# Redesigning an antibody Fv against an arginase family protein

The target is an arginase family protein from Pseudomonadota.

Target sequence: MASNSNKTLRLLFPQWQGGNNAPYFFGAQLLSWLAPETNGPVEEVHVAKPDGQPLQVENGIVARSALLEQLAHAQHLIQKHQPDRMVILGGDCLVDLAPFAYLN

Starting heavy chain (HC) and light chain (LC), each numbered sequentially: VH: EVQLQESGPSLVKPSQTLSLTCSVTGDPINLNPLSWIRKFPGNKLEYMGYIASGGSTNYHPSLKSRISITRDTSKNQYYLQLNSVTTEDTATYYCARNNYKYWGQGTSVTVSS VL: DIVLTQSPATLSVTPGDSVSLSCRASQSVNIDIHWYQQKSHESPRLLIKYAKYLESGIPSRFSGSGSGTDFTLSINSVETEDFGMYFCQQYDFGNTTFGGGTKLEIK

The two are predicted to dock like this:
Amino acid sequence: MASNSNKTLRLLFPQWQGGNNAPYFFGAQLLSWLAPETNGPVEEVHVAKPDGQPLQVENGIVARSALLEQLAHAQHLIQKHQPDRMVILGGDCLVDLAPFAYLN
Amino acid sequence: EVQLQESGPSLVKPSQTLSLTCSVTGDPINLNPLSWIRKFPGNKLEYMGYIASGGSTNYHPSLKSRISITRDTSKNQYYLQLNSVTTEDTATYYCARNNYKYWGQGTSVTVSS
Amino acid sequence: DIVLTQSPATLSVTPGDSVSLSCRASQSVNIDIHWYQQKSHESPRLLIKYAKYLESGIPSRFSGSGSGTDFTLSINSVETEDFGMYFCQQYDFGNTTFGGGTKLEIK
């Protein structure tokens, strides 16, 4: 793709641990199936599939390590593409942290 | 489950155009691009290019002058066209999807007089 | 242009040995390295994505590590089914490249 002014990154981010709500993982996958076609980059943040086990509390934060790893991966993907706009196909409300920090 | 299958001629003469088809089943949502990769004798893999779900293409710079990737969404088929082939284009050709998780079986193409 | 250099080119081992395969990138690729196995007459099989994440269905004896420029695929206790070619790949829309491969063969 030549010149990237107005580049839109579509980010599949099926995070569920931030809401401690396994269905968020599957809702994000459904959104990816329903989303319209795109010519821009599409990336996925690696998120562990829910396995039915309780999430651990770590230093007062539920699933702290997983959330931090996923945040770092999201930041990397955003920096790699340097988009002007992002569309997040996401699970819980914490998926916006890296996109929000980047766009500021 | 996503299934991919390549088809086309096994023998092409130098200077002709190589045309291959990738038929895709089991993938009703077209979020991920479809990529073409080839494996040379000697087991070297080369990315050739992709076509995005919206129809735009990206080609490896070494092939950009002679490659074309297209699609027919009504048939769920994707096409590779490589012009002006030489014996250096002899390879097994693959299509792949979902960030290279799903690959076709490959089709062997020999370029020879 | 990113160049991926895999070493060694050939690794001869006995089943039961543990091995490490190297992939070095010419510039930093963060964690965007993926590992594939390819046996004769088969398509490549994805083993590890993003340097360390094991694909579903891949045996736990496979693991990956590294970031930046130096990456390692490790096989703990090689089994007879593991012999074949191993490739690393840097995935980037428009600049995707594969390493030259490491052949894992029986000693």

Every structure and effect on binding here is a model's prediction, presumably reasonable but not measured.

## HC A52T, LC N30E and LC Y50K

Problem: How does a mutant with threonine in CDR-H2 and two new LC charges fare?

Solution: It is far inferior by the score. In the parent sequence, HC A52 rests against target N39, LC N30 against target H76 and LC Y50 against target H73. The mutant cannot be placed reliably, so no single substitution takes the blame.

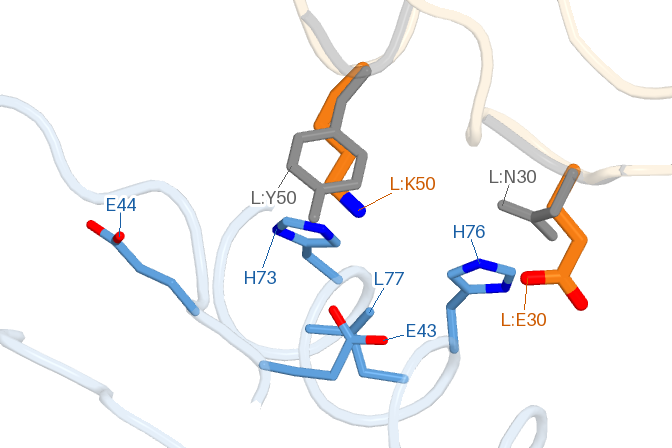
LC Y50K and N30E overlaid on the parent's pose near target E43, H73 and H76, with old side chains gray, new ones orange and target residues blue. Each close-up shows one of several predicted models, with close polar atoms joined by dashes; the description keeps to bonds found in a majority of the models.

## HC I29V, HC A52G and LC Y50S

Problem: What if three side chains shrink?

Solution: The modelled interaction gets much weaker, with no dependable pose. Removing the HC A52 methyl and LC Y50 ring plausibly costs packing against target N39 and H73. HC I29 has no consistent contact to lose.

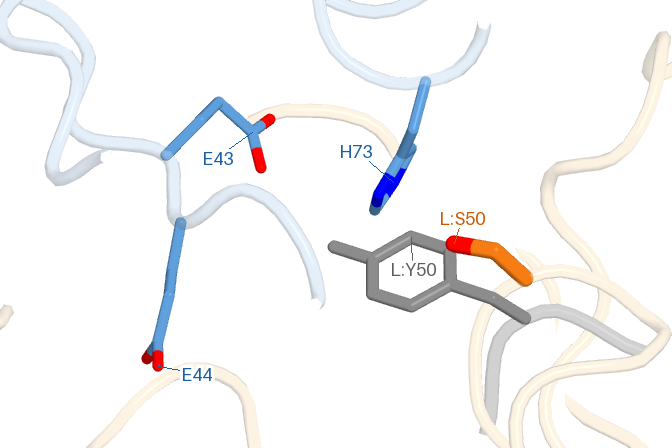
LC Y50S beside target E43, E44 and H73.

## HC S56T, LC D32W and LC Y50S

Problem: What happens when CDR-L1 gains a tryptophan, alongside two small polar replacements?

Solution: By the score, this is far inferior, and its placement is uncertain. Tryptophan cannot reproduce the salt bridge from LC D32 to target K80. The other substitutions may also matter, since HC S56 hydrogen-bonds to target N39 and LC Y50 meets target H73.

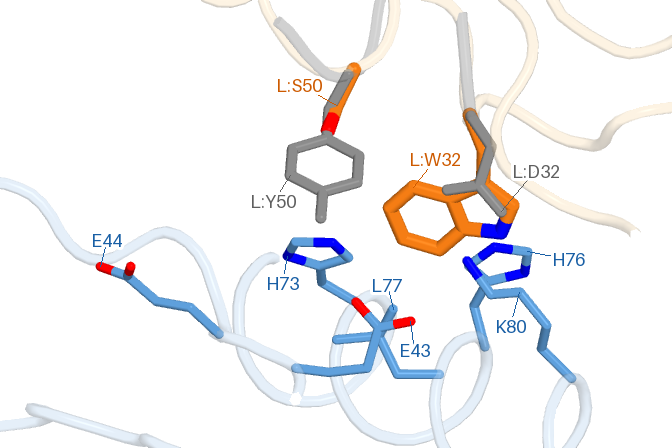
LC D32W and Y50S on the parent's pose, near target H73, H76 and K80.

## LC N30V and LC D32L

Problem: How does a more hydrophobic CDR-L1 perform?

Solution: The modelled interaction weakens sharply, leaving no clear binding geometry. Both original residues touch target H76, and LC D32 hydrogen-bonds to it while pairing with target K80. Hydrocarbon side chains offer neither polar interaction, a likely reason for the decline.

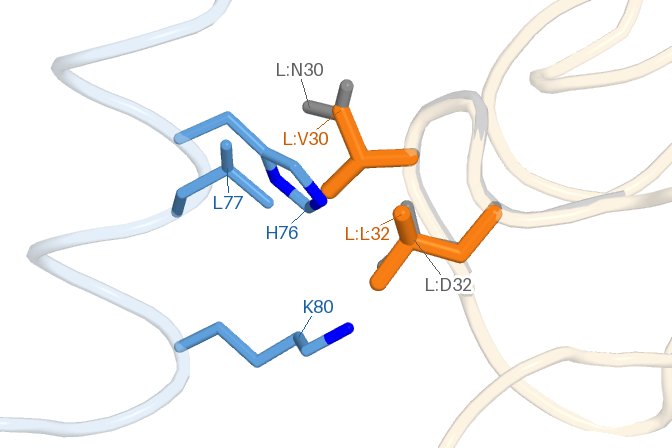
LC D32L and N30V on the parent's pose, near target H76, L77 and K80.

## HC G54R and LC Y50G

Problem: What if CDR-H2 loses a glycine and CDR-L2 gains one?

Solution: The mutant is far inferior by the score and has no trustworthy pose. HC G54 shares a backbone hydrogen bond with target T38, and arginine may distort that turn. Losing the LC Y50 ring beside target H73 is another possible cause.

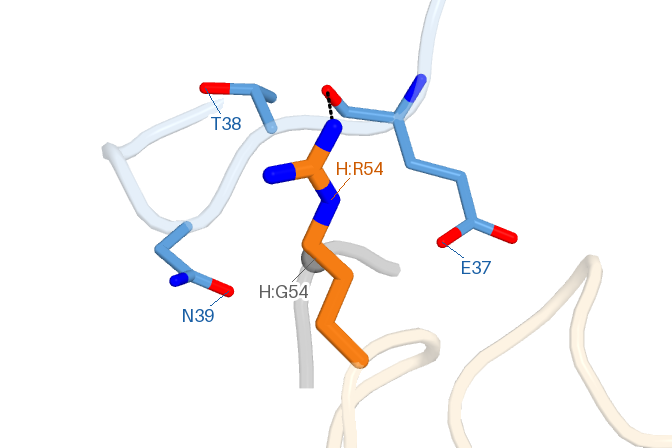
HC G54R beside target E37, T38 and N39.

## LC Y91D

Problem: What does exchanging a CDR-L3 ring for an acid do?

Solution: The modelled interaction gets stronger, and this mutant becomes the parent sequence. LC Y91 only grazes target K80, whereas LC D91 hydrogen-bonds to it through its own backbone. A negative charge near lysine might help, but the new bond could simply reflect a shifted loop.

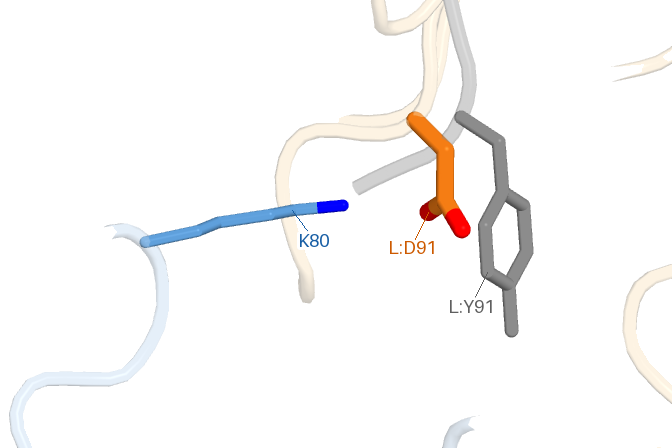
LC Y91D beside target K80.

## HC L31M, HC N32V and HC S53L

Problem: How do three nonpolar replacements in CDR-H1 and CDR-H2 fare?

Solution: Together they are far inferior by the score, with no reliable placement. In the parent sequence, HC L31 meets target S32 and HC N32 brushes target V42. The HC S53 hydroxyl bonds to the backbone of target T38, which a leucine side chain cannot do. That loss may contribute.

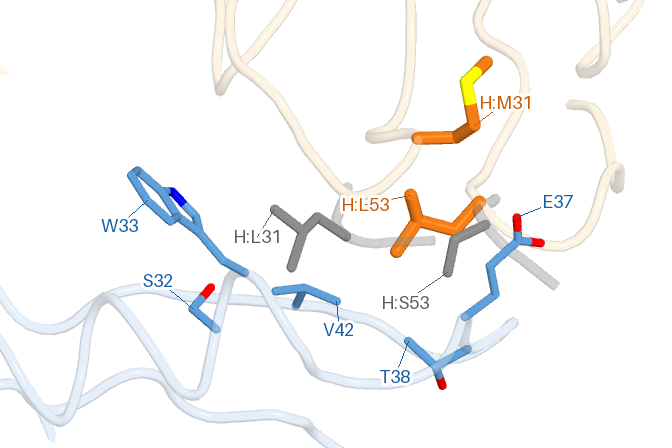
HC S53L and L31M near target S32, E37, T38 and V42.

## HC L31I and LC F93Y

Problem: What comes of moving a methyl branch in CDR-H1 and adding a hydroxyl in CDR-L3?

Solution: The pair is superior by the score, and both substitutions carry forward. HC I31 keeps the contact with target S32 and also reaches target R10 and A35. LC F93 has no persistent contact in the parent sequence, but LC Y93 lies against target P41 and H81 and hydrogen-bonds to the backbone of target V42. Either substitution could supply the gain.

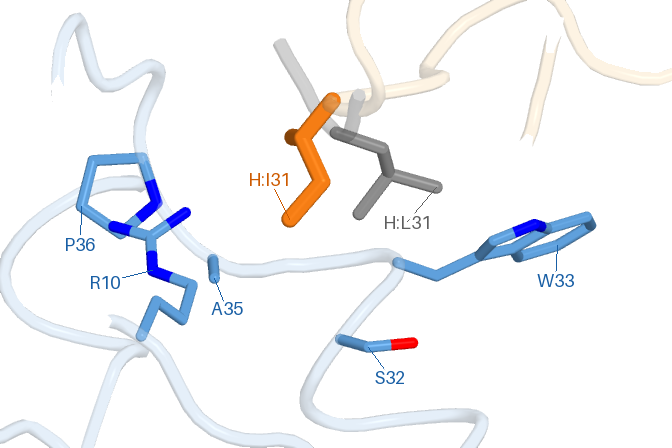
HC L31I among target R10, S32, W33 and A35.

## LC N30D, LC D91Y and LC G94D

Problem: What if tyrosine returns to LC position 91, accompanied by two new aspartates?

Solution: The modelled interaction strengthens, and all three enter the parent sequence. LC D30 adds a hydrogen bond to the existing packing against target H76. LC Y91 keeps the backbone bond to target K80 and now contacts and hydrogen-bonds to target E43. LC D94, like the glycine it replaces, finds no steady partner.

Elsewhere, LC D92 gains a salt bridge to target K80, and HC N99 bonds to the backbone of target V42. HC I31 leaves target S32, and LC Y50 loses a hydrogen bond to target E43. LC Y91 does more than it did originally, suggesting that its role depends on its neighbours.

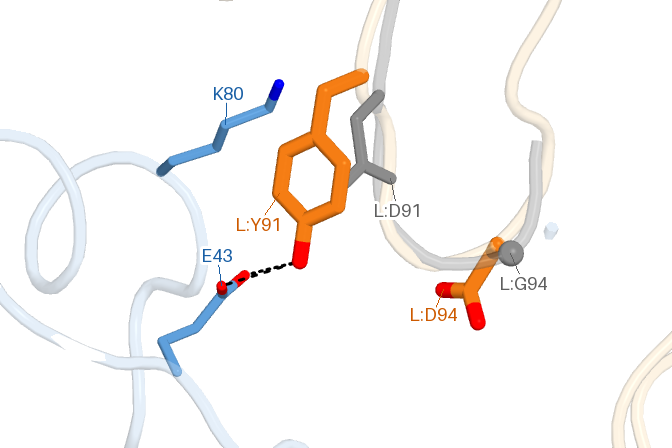
LC D91Y and G94D with target E43 and K80.

## LC Y93W

Problem: Does a larger ring at this CDR-L3 position change anything?

Solution: The score is essentially level, so the parent sequence stays. Tryptophan retains target P41 and H81, loses target E43, and lies against target V42 instead of hydrogen-bonding to it. New contacts may compensate: HC I31 with target T38, LC Y50 with target E43 and LC Y53 with target H73.

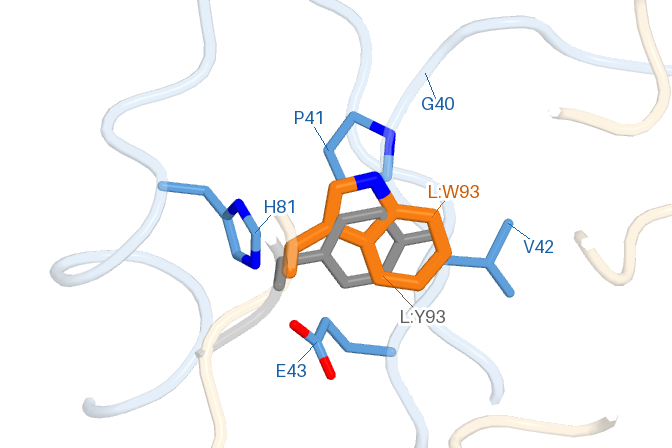
LC Y93W near target P41, V42, E43 and H81.

## LC Y93L

Problem: How does an aliphatic side chain compare there?

Solution: Leucine is inferior by the score. It still touches target P41 and H81 but loses target E43 and the bond to target V42. Nearby, LC Y91 releases target E43 and LC D92 loses its salt bridge, although LC Y50 and Y53 gain the same contacts as with tryptophan. A broad ring may help organize CDR-L3.

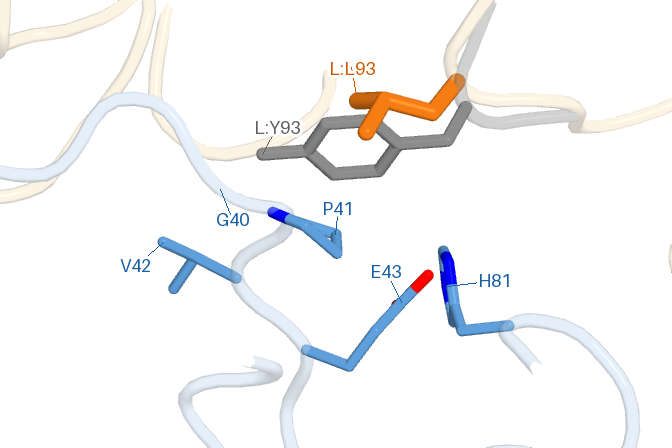
LC Y93L near target P41, V42, E43 and H81.

## HC N32V, LC D32Y and LC Y93F

Problem: What follows from making three loops less polar?

Solution: The modelled interaction becomes far weaker, and the pose is unresolved. LC D32Y removes the charge that pairs with target K80, LC Y93F removes the hydroxyl that bonds to target V42, and HC N32V alters a glancing contact with that same valine. Their effects cannot be separated.

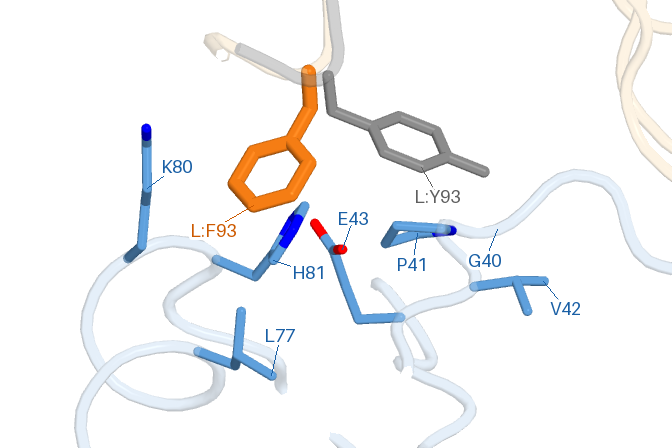
LC Y93F on the parent's pose, near target P41, V42 and H81.

## LC D32N, LC Y53F and LC L54H

Problem: What about an amide in CDR-L1 with two CDR-L2 substitutions?

Solution: This mutant is far inferior by the score and cannot be positioned with confidence. Asparagine can hydrogen-bond but cannot form the salt bridge to target K80. Charge is only one suspect, because in the parent sequence LC Y53 sits against target H46 and E69, and LC L54 skims target H46.

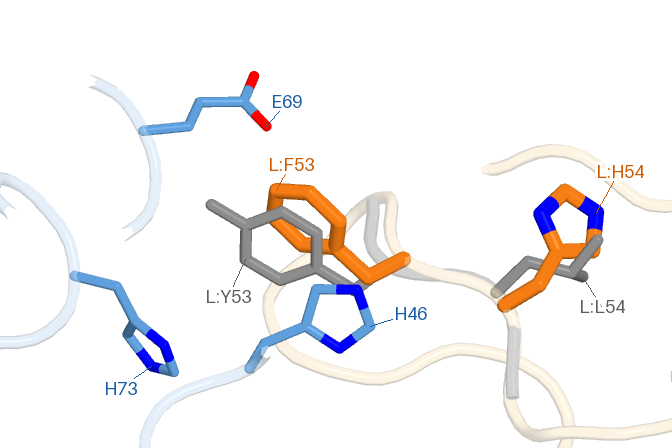
LC Y53F and L54H on the parent's pose, near target H46, E69 and H73.

## LC Y91W

Problem: How does tryptophan compare with tyrosine at LC position 91?

Solution: It makes the modelled interaction much weaker. LC W91 hardly meets target E43 or K80, and both hydrogen bonds disappear. LC D92 also loses its salt bridge to target K80, and LC Y93 parts from target E43. The bulkier ring probably disturbs the fit of the loop.

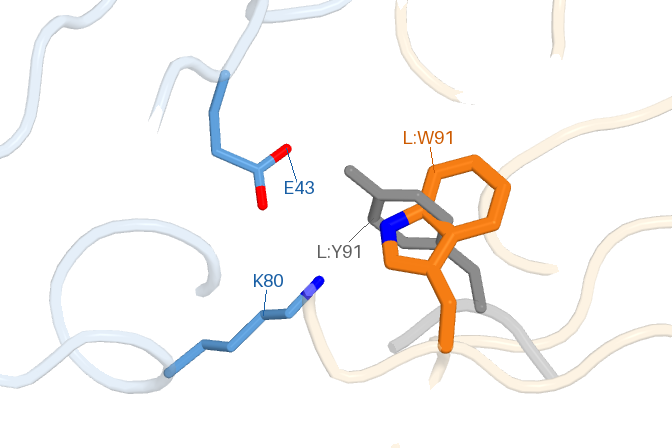
LC Y91W beside target E43 and K80.

## HC I29L and HC S56D

Problem: What do an isomer swap in CDR-H1 and an acid in CDR-H2 bring?

Solution: The modelled interaction is about unchanged, and the parent sequence is retained. HC D56 preserves serine's hydrogen bonds and packing with target N39, while HC L29 loosens the contact with target W33. HC A52 loses target N39 and HC N99 loses its bond to target V42. The contacts do not explain why these losses cost so little.

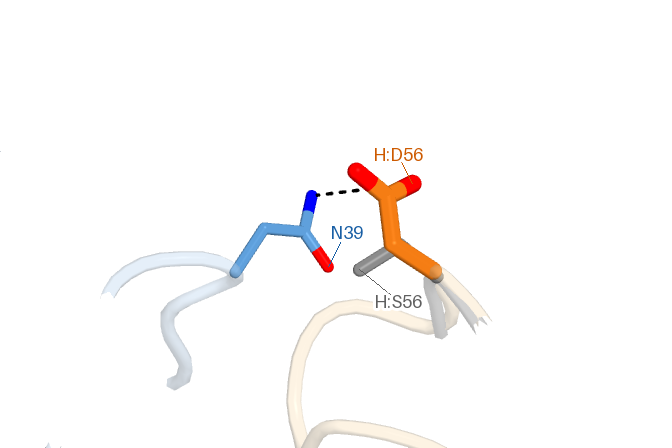
HC S56D beside target N39.

## The design with HC L31I and LC N30D, F93Y and G94D

The best design carries these four substitutions, with LC Y91 restored. It is far superior to the start by the score, and its predicted interface is moderately confident.

Final sequence: VH: EVQLQESGPSLVKPSQTLSLTCSVTGDPININPLSWIRKFPGNKLEYMGYIASGGSTNYHPSLKSRISITRDTSKNQYYLQLNSVTTEDTATYYCARNNYKYWGQGTSVTVSS VL: DIVLTQSPATLSVTPGDSVSLSCRASQSVDIDIHWYQQKSHESPRLLIKYAKYLESGIPSRFSGSGSGTDFTLSINSVETEDFGMYFCQQYDYDNTTFGGGTKLEIK

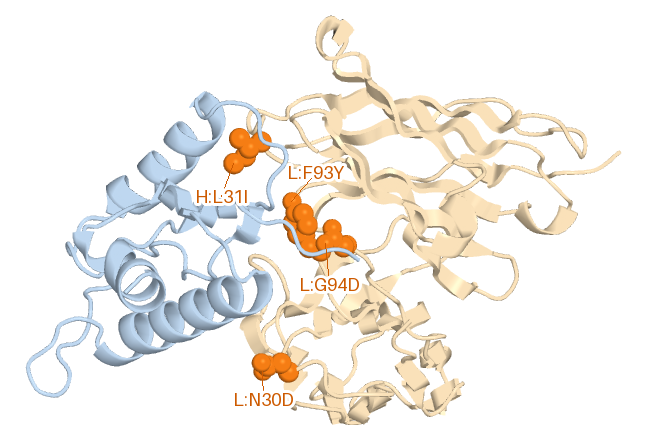
The whole final complex, with the target pale blue, the binder pale orange and side chains that differ from the start as orange spheres.

## What this target wants from a binder

The predictions favor acids around target H76 and K80. LC D30 and D32 hydrogen-bond to the histidine, while LC D32 and D92 pair with the lysine. They also favor particular rings in CDR-L3: tyrosine at LC 91 beside target E43, and tyrosine or tryptophan at LC 93 against target P41 and H81. LC Y50 and Y53 add packing against target H73 and H46, respectively.

On the HC side, the favored design sets hydrophobic HC P28, I29 and I31 against target W33, A35 and V42. Small residues at HC 52 to 56 follow target E37 to N39, largely through backbone hydrogen bonds, and HC R71 pairs with target E37.

The predictions argue most directly against tryptophan at LC 91 and leucine at LC 93. Replacing LC D32 or Y50, or enlarging HC 52 to 54, also looks risky, although that evidence comes only from mutants with several substitutions.